Target, the hydrogenase maturation factor HypA: MHELSLLWSVRETLEEQALEHKFSKVVQVTLEIGRLACVETAALRFCFDTVMKDSLAENAELVILEIKGVGICRQCGERSEMESLYIPCTHCGSLHVELVQGIGMKIKDLIVI

Starting antibody Fv: VH: QVQLQESGPGLVKPSETLSLTCTVSGFSFRRVKGHWVRQAPGKGLEWLGVINVNGDTHYNTPFTSRLTISVDTSKNQFSLKLSSVTAADTAVYYCARERLAAIDHWGQGTLVTVSS VL: EIVLTQSPDFQSVTPKEKVTITCRASQSVIFLLHWYQQKPDQSPKLLIKHALMLASGIPSRFSGSGSGTDFTLTINSLEAEDAATYYCQQSASLRGTFGQGTKLEIK

Predicted complex (target, then binder):
């Protein structure tokens, strides 16, 4: 499950950050989630508390920010805002569109103690 | 590199206390849990108990009256004591590390024989 | 207490064939179920964590699936070195428990 793997990676990153920056508790995690990342936010929220149980982020608030998808056409070079992975280029109709935004996830902010 | 090593007597007399120590290295003892698991000859894995860095423990129900697990973070060690042993306690004893909610490393195991 | 029941207890299998081992939990463990391989005279080794995530260094012929109460370990194209006993284990409860094991032998 994609969402589960992402959350375990987030927990591992939080633990590494805590060692490096010497904090012991995370009370809020803000994630930026790309629209094209194929991530169900309801699934993230469902799994979050279970993944963070017995961790420094136990009972932390999860804030999710969505980032719009953007592609650049390989045929004509024009950019397109993308709601899904199968939108053709609006200028030339090509399906060869390179995704440049909205495909990943990252930790934007943490509130720590 | 992560290492766990069990140590203690390989032979224990009936009615006495089995005492083992797991020495850990290659990782911070922060955010991990220590497990004890045993395996009688020819049998499956039997979970005994777990301890976190704060000393909180949970034991398998049949062992709650006989088992004590403790931790010494200054020595990177956690320990097992099993009282009133019988021949049924003869087994290979493993210590293991849990990180990110999965046991990911095991010691080599040490055979403890309970015999007169 | 969460009881894990594996099936089968024993299986004799021809090399190159697909092997499926199941683990059923007495109550939901969500995705907090893990698979271990133990070869004779060795310590257990983590194969699959969190139901479906392949552990570091484990060949891709191993895979895990399932959630809740029903879980499966699959070995796609069995190798001779896969002869071992396989255990499921759950970490949903602080009292982590193991299944009874599945012994896999090569014909």
């Amino acid at each position: 499950m994609h969402e589960l793997s992402l959350l375990w990676s987030v927990r591992e990153t939080l633990e590494e950050q805590a060692l490096e920056h010497k904090f012991s508790k995370v009370v809020q995690v803000t994630l930026e989630i790309g629209r094209l990342a194929c991530v169900e936010t309801a699934a993230l929220r469902f799994c979050f508390d279970t993944v963070m149980k017995d961790s420094l982020a136990e009972n932390a608030e999860l804030v999710i920010l969505e980032i719009k998808g953007v592609g650049i056409c390989r045929q004509c070079g024009e950019r397109s805002e993308m709601e899904s992975l199968y939108i053709p280029c609006t200028h030339c109709g090509s399906l060869h569109v390179e995704l440049v935004q909205g495909i990943g996830m990252k930790i934007k902010d943490l509130i720590v103690i | 590199q992560v290492q766990l090593q069990e140590s203690g007597p390989g032979l224990v007399k009936p009615s006495e206390t089995l005492s083992l120590t797991c020495t850990v290295s290659g990782f911070s003892f922060r955010r991990v849990k220590g497990h004890w698991v045993r395996q009688a000859p020819g049998k499956g894995l039997e979970w005994l108990g777990v301890i976190n860095v704060n000393g909180d423990t949970h034991y398998n129900t049949p062992f709650t009256s006989r088992l004590t697990i403790s931790v010494d973070t200054s020595k990177n060690q956690f320990s097992l004591k099993l009282s009133s042993v019988t021949a049924a306690d003869t087994a290979v004893y493993y210590c293991a590390r849990e990180r990110l909610a999965a046991i990911d490393h095991w010691g080599q195991g040490t055979l403890v024989t309970v015999s007169s | 207490e969460i009881v894990l029941t594996q099936s089968p207890d024993f299986q004799s299998v021809t090399p190159k064939e697909k092997v499926t081992i199941t683990c059923r939990a007495s109550q939901s463990v969500i995705f907090l179920l893990h698979w271990y391989q133990q070869k004779p005279d060795q310590s257990p080794k983590l194969l699959i964590k969190h139901a479906l995530m392949l552990a570091s260094g484990i060949p891709s012929r191993f895979s895990g699936s399932g959630s809740g109460t029903d879980f499966t370990l699959t070995i796609n194209s069995l190798e001779a070195e896969d002869a071992a006993t396989y255990y499921c284990q759950q970490s949903a409860s602080l009292r982590g428990t193991f299944g009874q094991g599945t012994k896999l032998e090569i014909k």

The site is a mostly helical face of HypA, formed by the stretch from M1 to L19 and the stretch from C47 to L56. Binder residues carry HC or LC for heavy or light chain, and numbering is sequential along each chain. All structures come from modelling, and all binding outcomes are computed from them, not measured.

At the start, HC L100, HC A101, LC F31, LC L32 and LC H50 surround target W8. Salt bridges join HC R99 to target E12 and HC K33 to target D54. Each design is compared with the parent, meaning the best design so far.

## Design 1: HC R99N

Versus the parent, HC R99N is predicted to bind far worse. The CDR-H3 arginine pairs with target E12, and the shorter, uncharged asparagine probably cannot stand in for it. The variant has no reliable modelled placement, and the arginine stays.

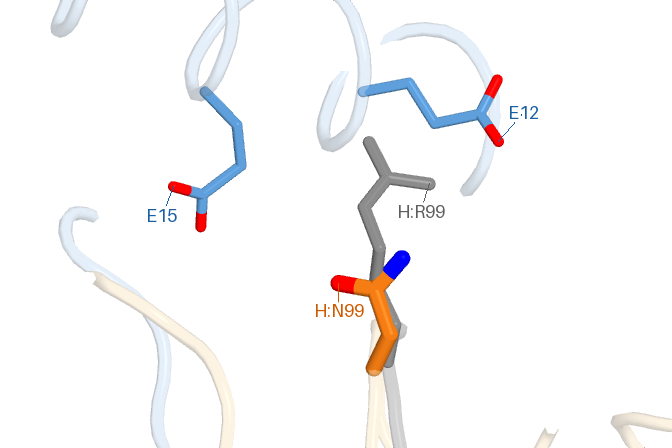
HC R99N near target E12 and E15, with the old side chain gray, the new one orange and target residues blue. Throughout, dashed lines are the polar contacts of just the one model drawn; some don't hold up in repeat predictions, and the text doesn't count them.

## Design 2: HC A101F, LC H50G

HC A101F with LC H50G — predicted call: far worse. Both original residues, in CDR-H3 and CDR-L2, lie against target W8. Adding bulk on one side and removing it on the other may spoil that fit, but the modelled complex is uncertain and the effects cannot be separated. Neither is kept.

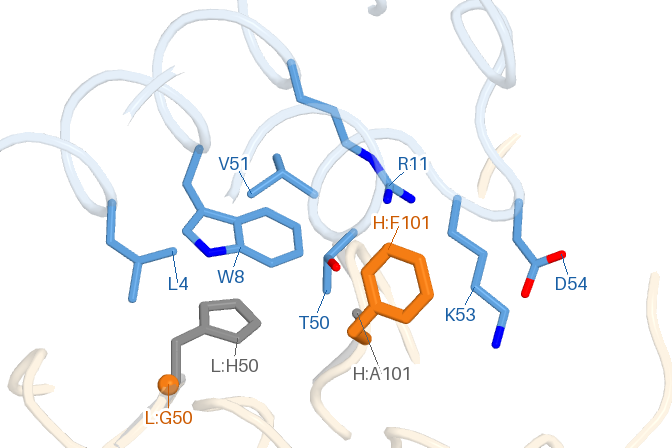
HC A101F and LC H50G laid onto the parent's pose, with target residues including L4, W8 and R11.

## Design 3: LC L52S

When introduced into this binder, LC L52S is expected to impair binding severely. The CDR-L2 leucine rests on target M1, while the serine variant cannot be placed with confidence. A small polar group is probably a poor partner for methionine, and the parent stands.

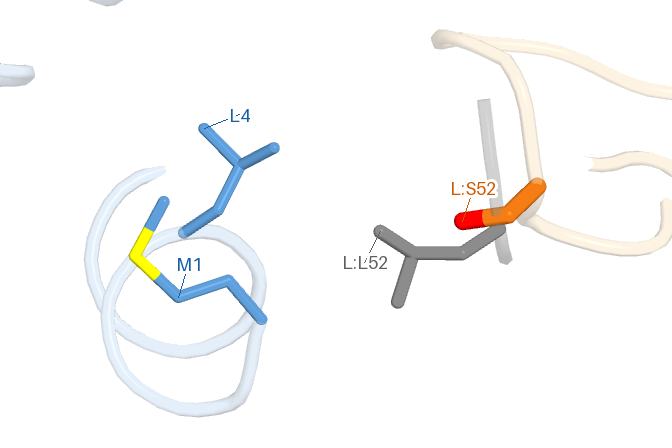
LC L52S beside target M1 and L4.

## Design 4: LC I30T, LC F31S

Looking at LC I30T with LC F31S today. Predicted call: greatly reduces binding. In CDR-L1, LC I30 meets target T50, and LC F31 spans target L4, W8, C47, T50 and V51. Smaller polar residues would likely leave this largely hydrophobic patch uncovered, though no dependable pose shows it. The pair is dropped, with neither replacement isolated.

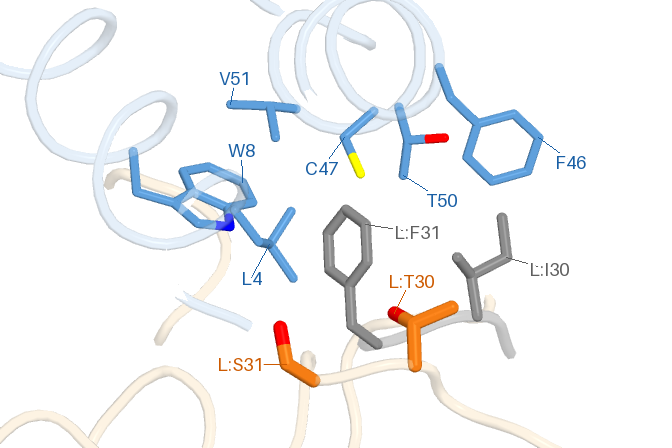
LC I30T and LC F31S with target L4, W8, F46, C47, T50 and V51.

## Design 5: HC R30L, LC H50Y

Predicted binding outlook for HC R30L with LC H50Y: strongly negative. In the parent, HC R30 of CDR-H1 touches target L19 and LC H50 touches target W8. The new complex is too uncertain to show which replacement is responsible, and neither carries forward.

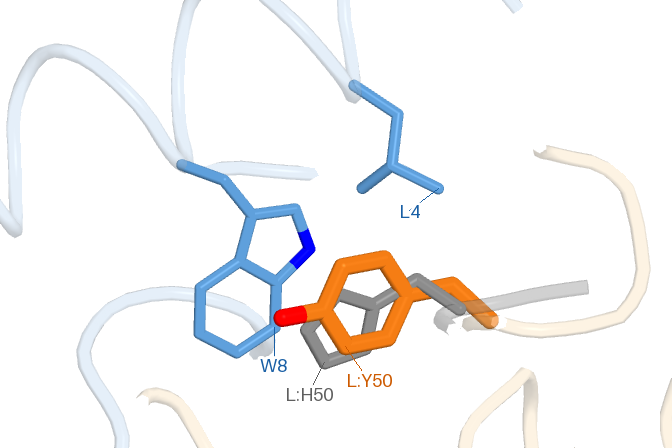
LC H50Y beside target L4 and W8.

## Design 6: LC H50F

Versus the parent, LC H50F is predicted to bind far worse, and it yields no trustworthy pose. Glycine and tyrosine here also belong to poor designs, but this replacement stands alone. Histidine's compact, polar ring may suit the space beside target W8, and it stays.

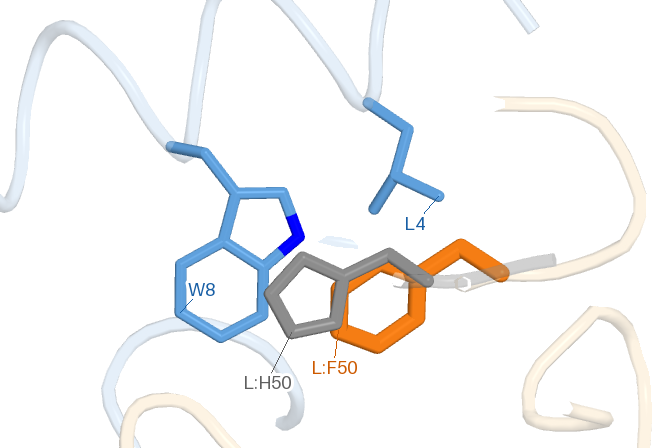
LC H50F beside target L4 and W8.

## Design 7: HC L100F, LC I30E

HC L100F with LC I30E — predicted call: far worse. HC L100 nestles among target W8, R11 and E12, and LC I30 covers target T50. The ring may crowd the helix, or the glutamate may bury a charge; without a credible placement, both remain possible. The parent is unchanged.

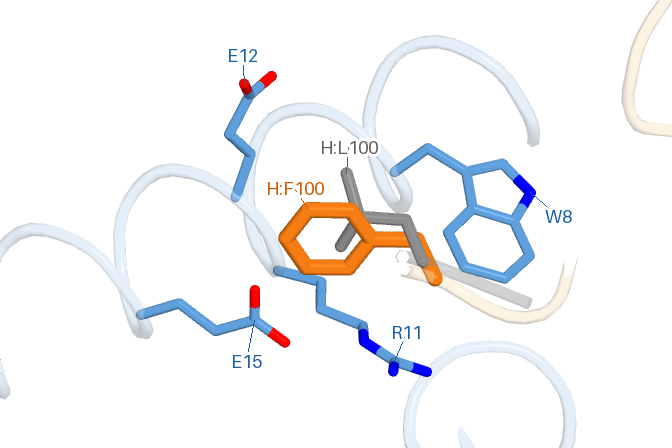
HC L100F laid onto the parent's pose, near target W8, R11, E12 and E15.

## Design 8: LC L52E

When introduced into this binder, LC L52E sharply impairs predicted binding. Its new contacts cannot be read reliably. Like serine, glutamate puts a polar group where leucine meets target M1, which suggests a preference for hydrophobic side chains. Leucine is retained.

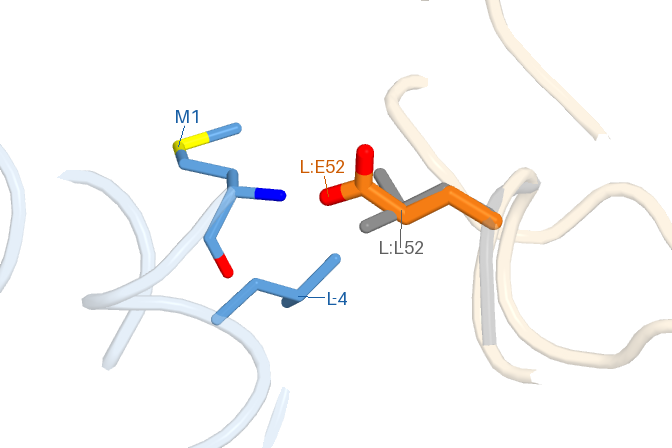
LC L52E laid onto the parent's pose, near target M1 and L4.

## Design 9: HC R30L

Looking at HC R30L alone. Predicted call: does little to binding. Leucine leans on target L19 as arginine does, so the charge seems dispensable. This also points to LC H50Y as the likely problem in design 5. The parent stands.

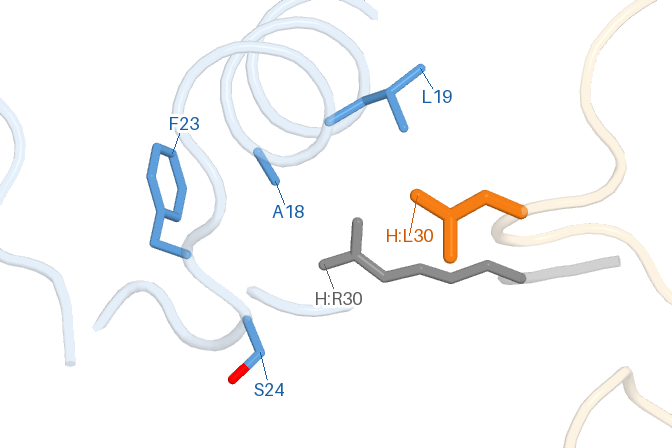
HC R30L with target A18, L19, F23 and S24.

## Design 10: LC A92Y

Predicted binding outlook for LC A92Y: positive. This CDR-L3 position keeps its backbone hydrogen bond to target K53, and the tyrosine now also lies against that lysine. An aromatic ring is a plausible partner for lysine's long hydrocarbon stem. Elsewhere, HC R99 gains close contact with target E12. This design becomes the parent.

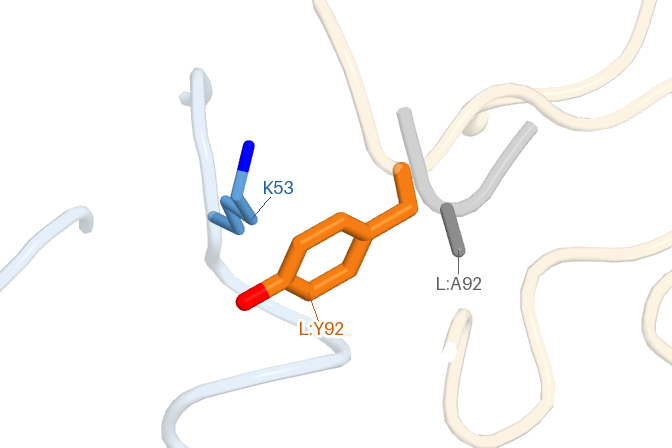
LC A92Y beside target K53.

## Design 11: HC R30T, LC L94K

Versus the parent, HC R30T with LC L94K is predicted to bind better. In CDR-L3, LC L94 only grazes target D54, whereas lysine forms a salt bridge with it. HC T30 makes lighter contact with target L19 than the arginine does. The new charge pair is a plausible explanation, but neither replacement is tested alone. Both carry forward.

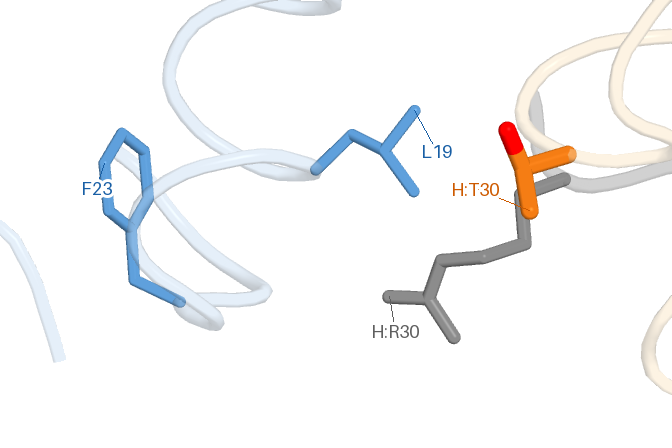
HC R30T near target L19 and F23.

## Design 12: LC F31R

LC F31R — predicted call: far worse. Phenylalanine fills the patch between target L4, W8, C47, T50 and V51, and the arginine variant finds no convincing placement. Together with the serine in design 4, this suggests the patch needs nonpolar bulk. Phenylalanine stays.

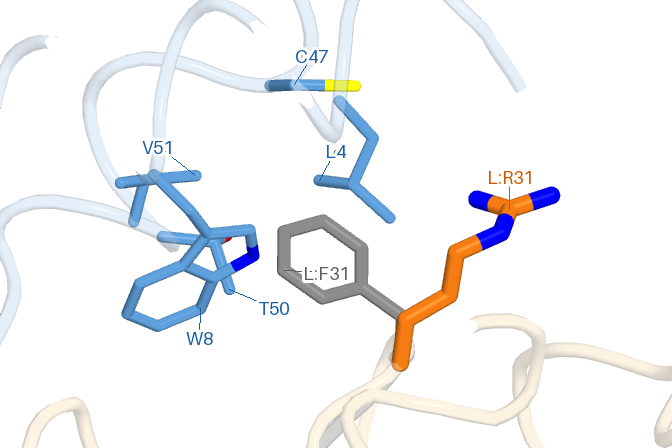
LC F31R laid onto the parent's pose, among target L4, W8, C47, T50 and V51.

## Design 13: HC R31Y, HC A101V

When introduced together, HC R31Y and HC A101V are expected to impair binding severely. The CDR-H1 tyrosine keeps arginine's contacts with target E15 and L56 and adds A18 and L19, while valine still meets target W8. HC T30 settles onto target L19, but LC Y92 loses its packing against target K53. These contacts do not explain so large a drop. Neither replacement is kept.

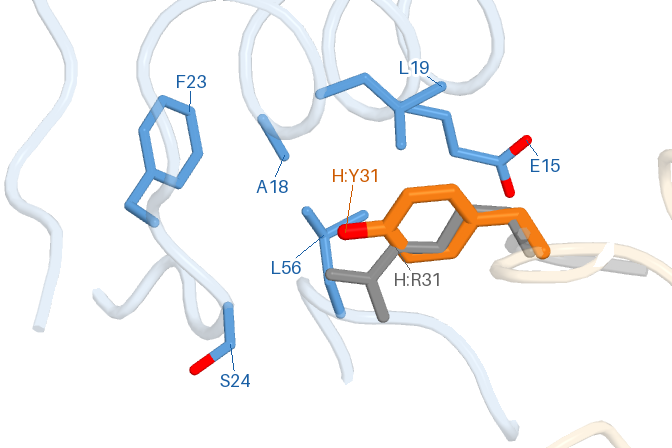
HC R31Y with target residues including E15, A18, L19 and L56.

## Design 14: HC R31F

Looking at HC R31F today. Predicted call: enhances binding. Phenylalanine retains target E15 and L56 and reaches A18 and L19, a mostly nonpolar surface that probably suits a ring better than a charge. HC T30 also closes onto target L19. Tyrosine reaches the same residues, so design 13 may suffer from its hydroxyl, from valine crowding target W8, or both. This design is the new parent.

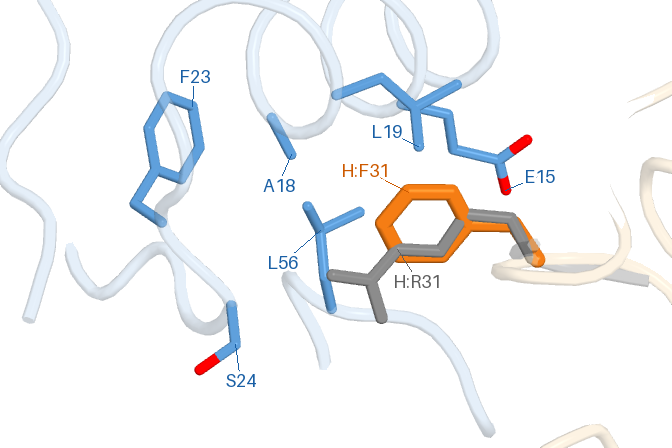
HC R31F with target residues including E15, A18, L19 and L56.

## Design 15: HC K33H, LC Y92V

Predicted binding outlook for HC K33H with LC Y92V: negative. The CDR-H1 lysine's salt bridge to target D54 disappears, as do the tyrosine's packing and backbone hydrogen bond with target K53. Neither new residue holds a lasting contact, and closer contact between LC K94 and target D54 apparently does not compensate. Either loss could matter, and the parent stands.

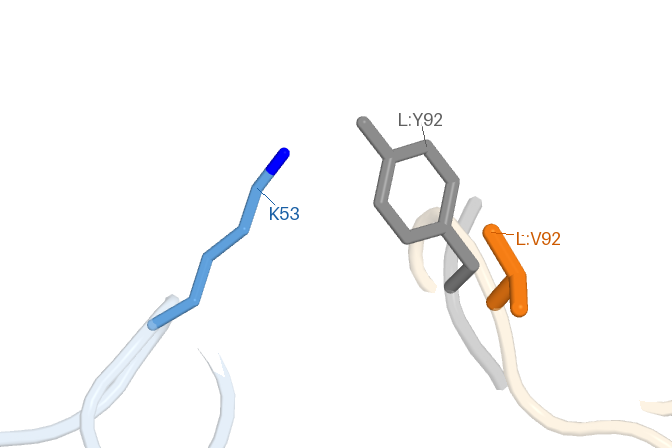
LC Y92V beside target K53.

## Design 16: HC L100I

Versus the parent, HC L100I is predicted to bind worse. Isoleucine keeps target W8, R11 and E12 and even adds E15, so the contacts do not account for the result. Branching nearer the backbone may fit less comfortably. Leucine stays.

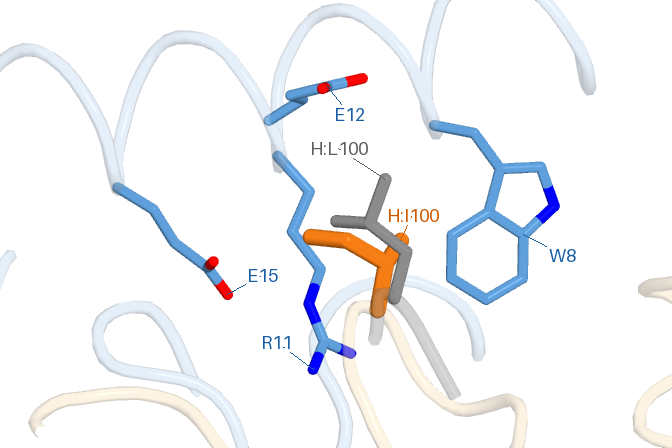
HC L100I among target W8, R11, E12 and E15.

## Design 17: LC L52I

LC L52I — predicted call: no real difference. In this parent the leucine only brushes target M1 and L4, and isoleucine sits more firmly against both. Unlike serine and glutamate, it preserves hydrophobic character, which may be all this position needs. It is not carried forward.

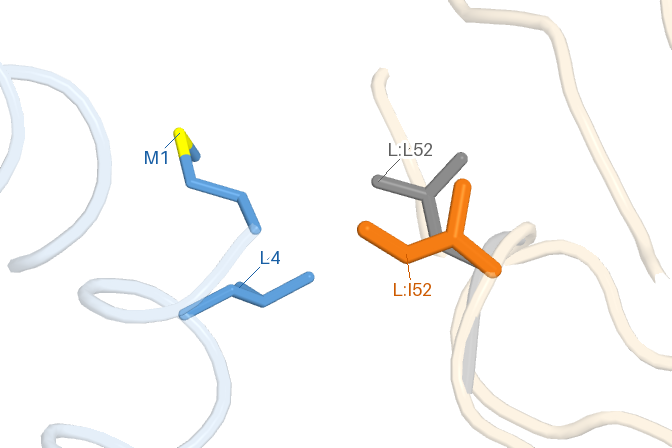
LC L52I beside target M1 and L4.

## Design 18: LC G96A

When introduced into this binder, LC G96A has essentially no effect on predicted binding. Neither residue at this CDR-L3 position makes sustained contact with the target. LC Y92 loses its packing against target K53, without evident cost. The parent is retained.

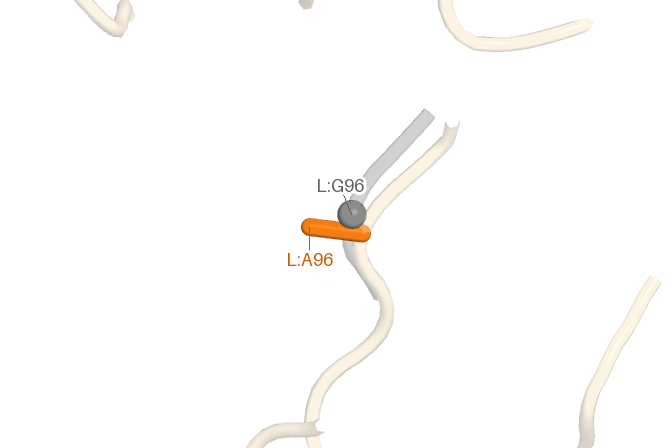
LC G96A, with no target residue close enough to be drawn.

## The best design

Design 14 ranks highest and is predicted to bind far better than the start, with a confidently modelled interface. It carries HC R30T, HC R31F, LC A92Y and LC L94K.

Its sequence: VH: QVQLQESGPGLVKPSETLSLTCTVSGFSFTFVKGHWVRQAPGKGLEWLGVINVNGDTHYNTPFTSRLTISVDTSKNQFSLKLSSVTAADTAVYYCARERLAAIDHWGQGTLVTVSS VL: EIVLTQSPDFQSVTPKEKVTITCRASQSVIFLLHWYQQKPDQSPKLLIKHALMLASGIPSRFSGSGSGTDFTLTINSLEAEDAATYYCQQSYSKRGTFGQGTKLEIK

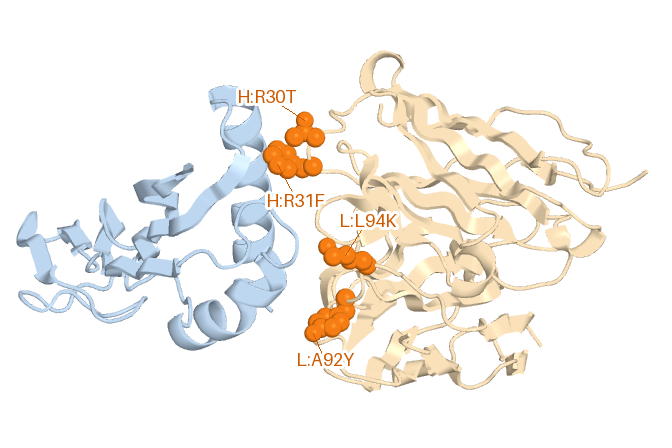
The whole final complex, with the target pale blue, the binder pale orange and the side chains that differ from the start as orange spheres.

## What HypA wants from a binder

The predictions favor a closely fitted enclosure around target W8: aromatic LC F31, leucines at HC 100 and LC 32, histidine at LC 50 and probably a small residue at HC 101. Beside it, they favor an aliphatic residue at LC 52, phenylalanine at HC 31 over target A18, L19 and L56, and tyrosine at LC 92 along target K53. HC 30 appears tolerant.

They also favor positive charges facing the target's acids, with HC R99 at E12, and HC K33 and LC K94 at D54, although only the arginine is tested alone. The changes to avoid, by these predictions, are removing those charge pairs, placing polar or charged residues at LC 31 or LC 52, and altering the size or branching of the side chains around target W8.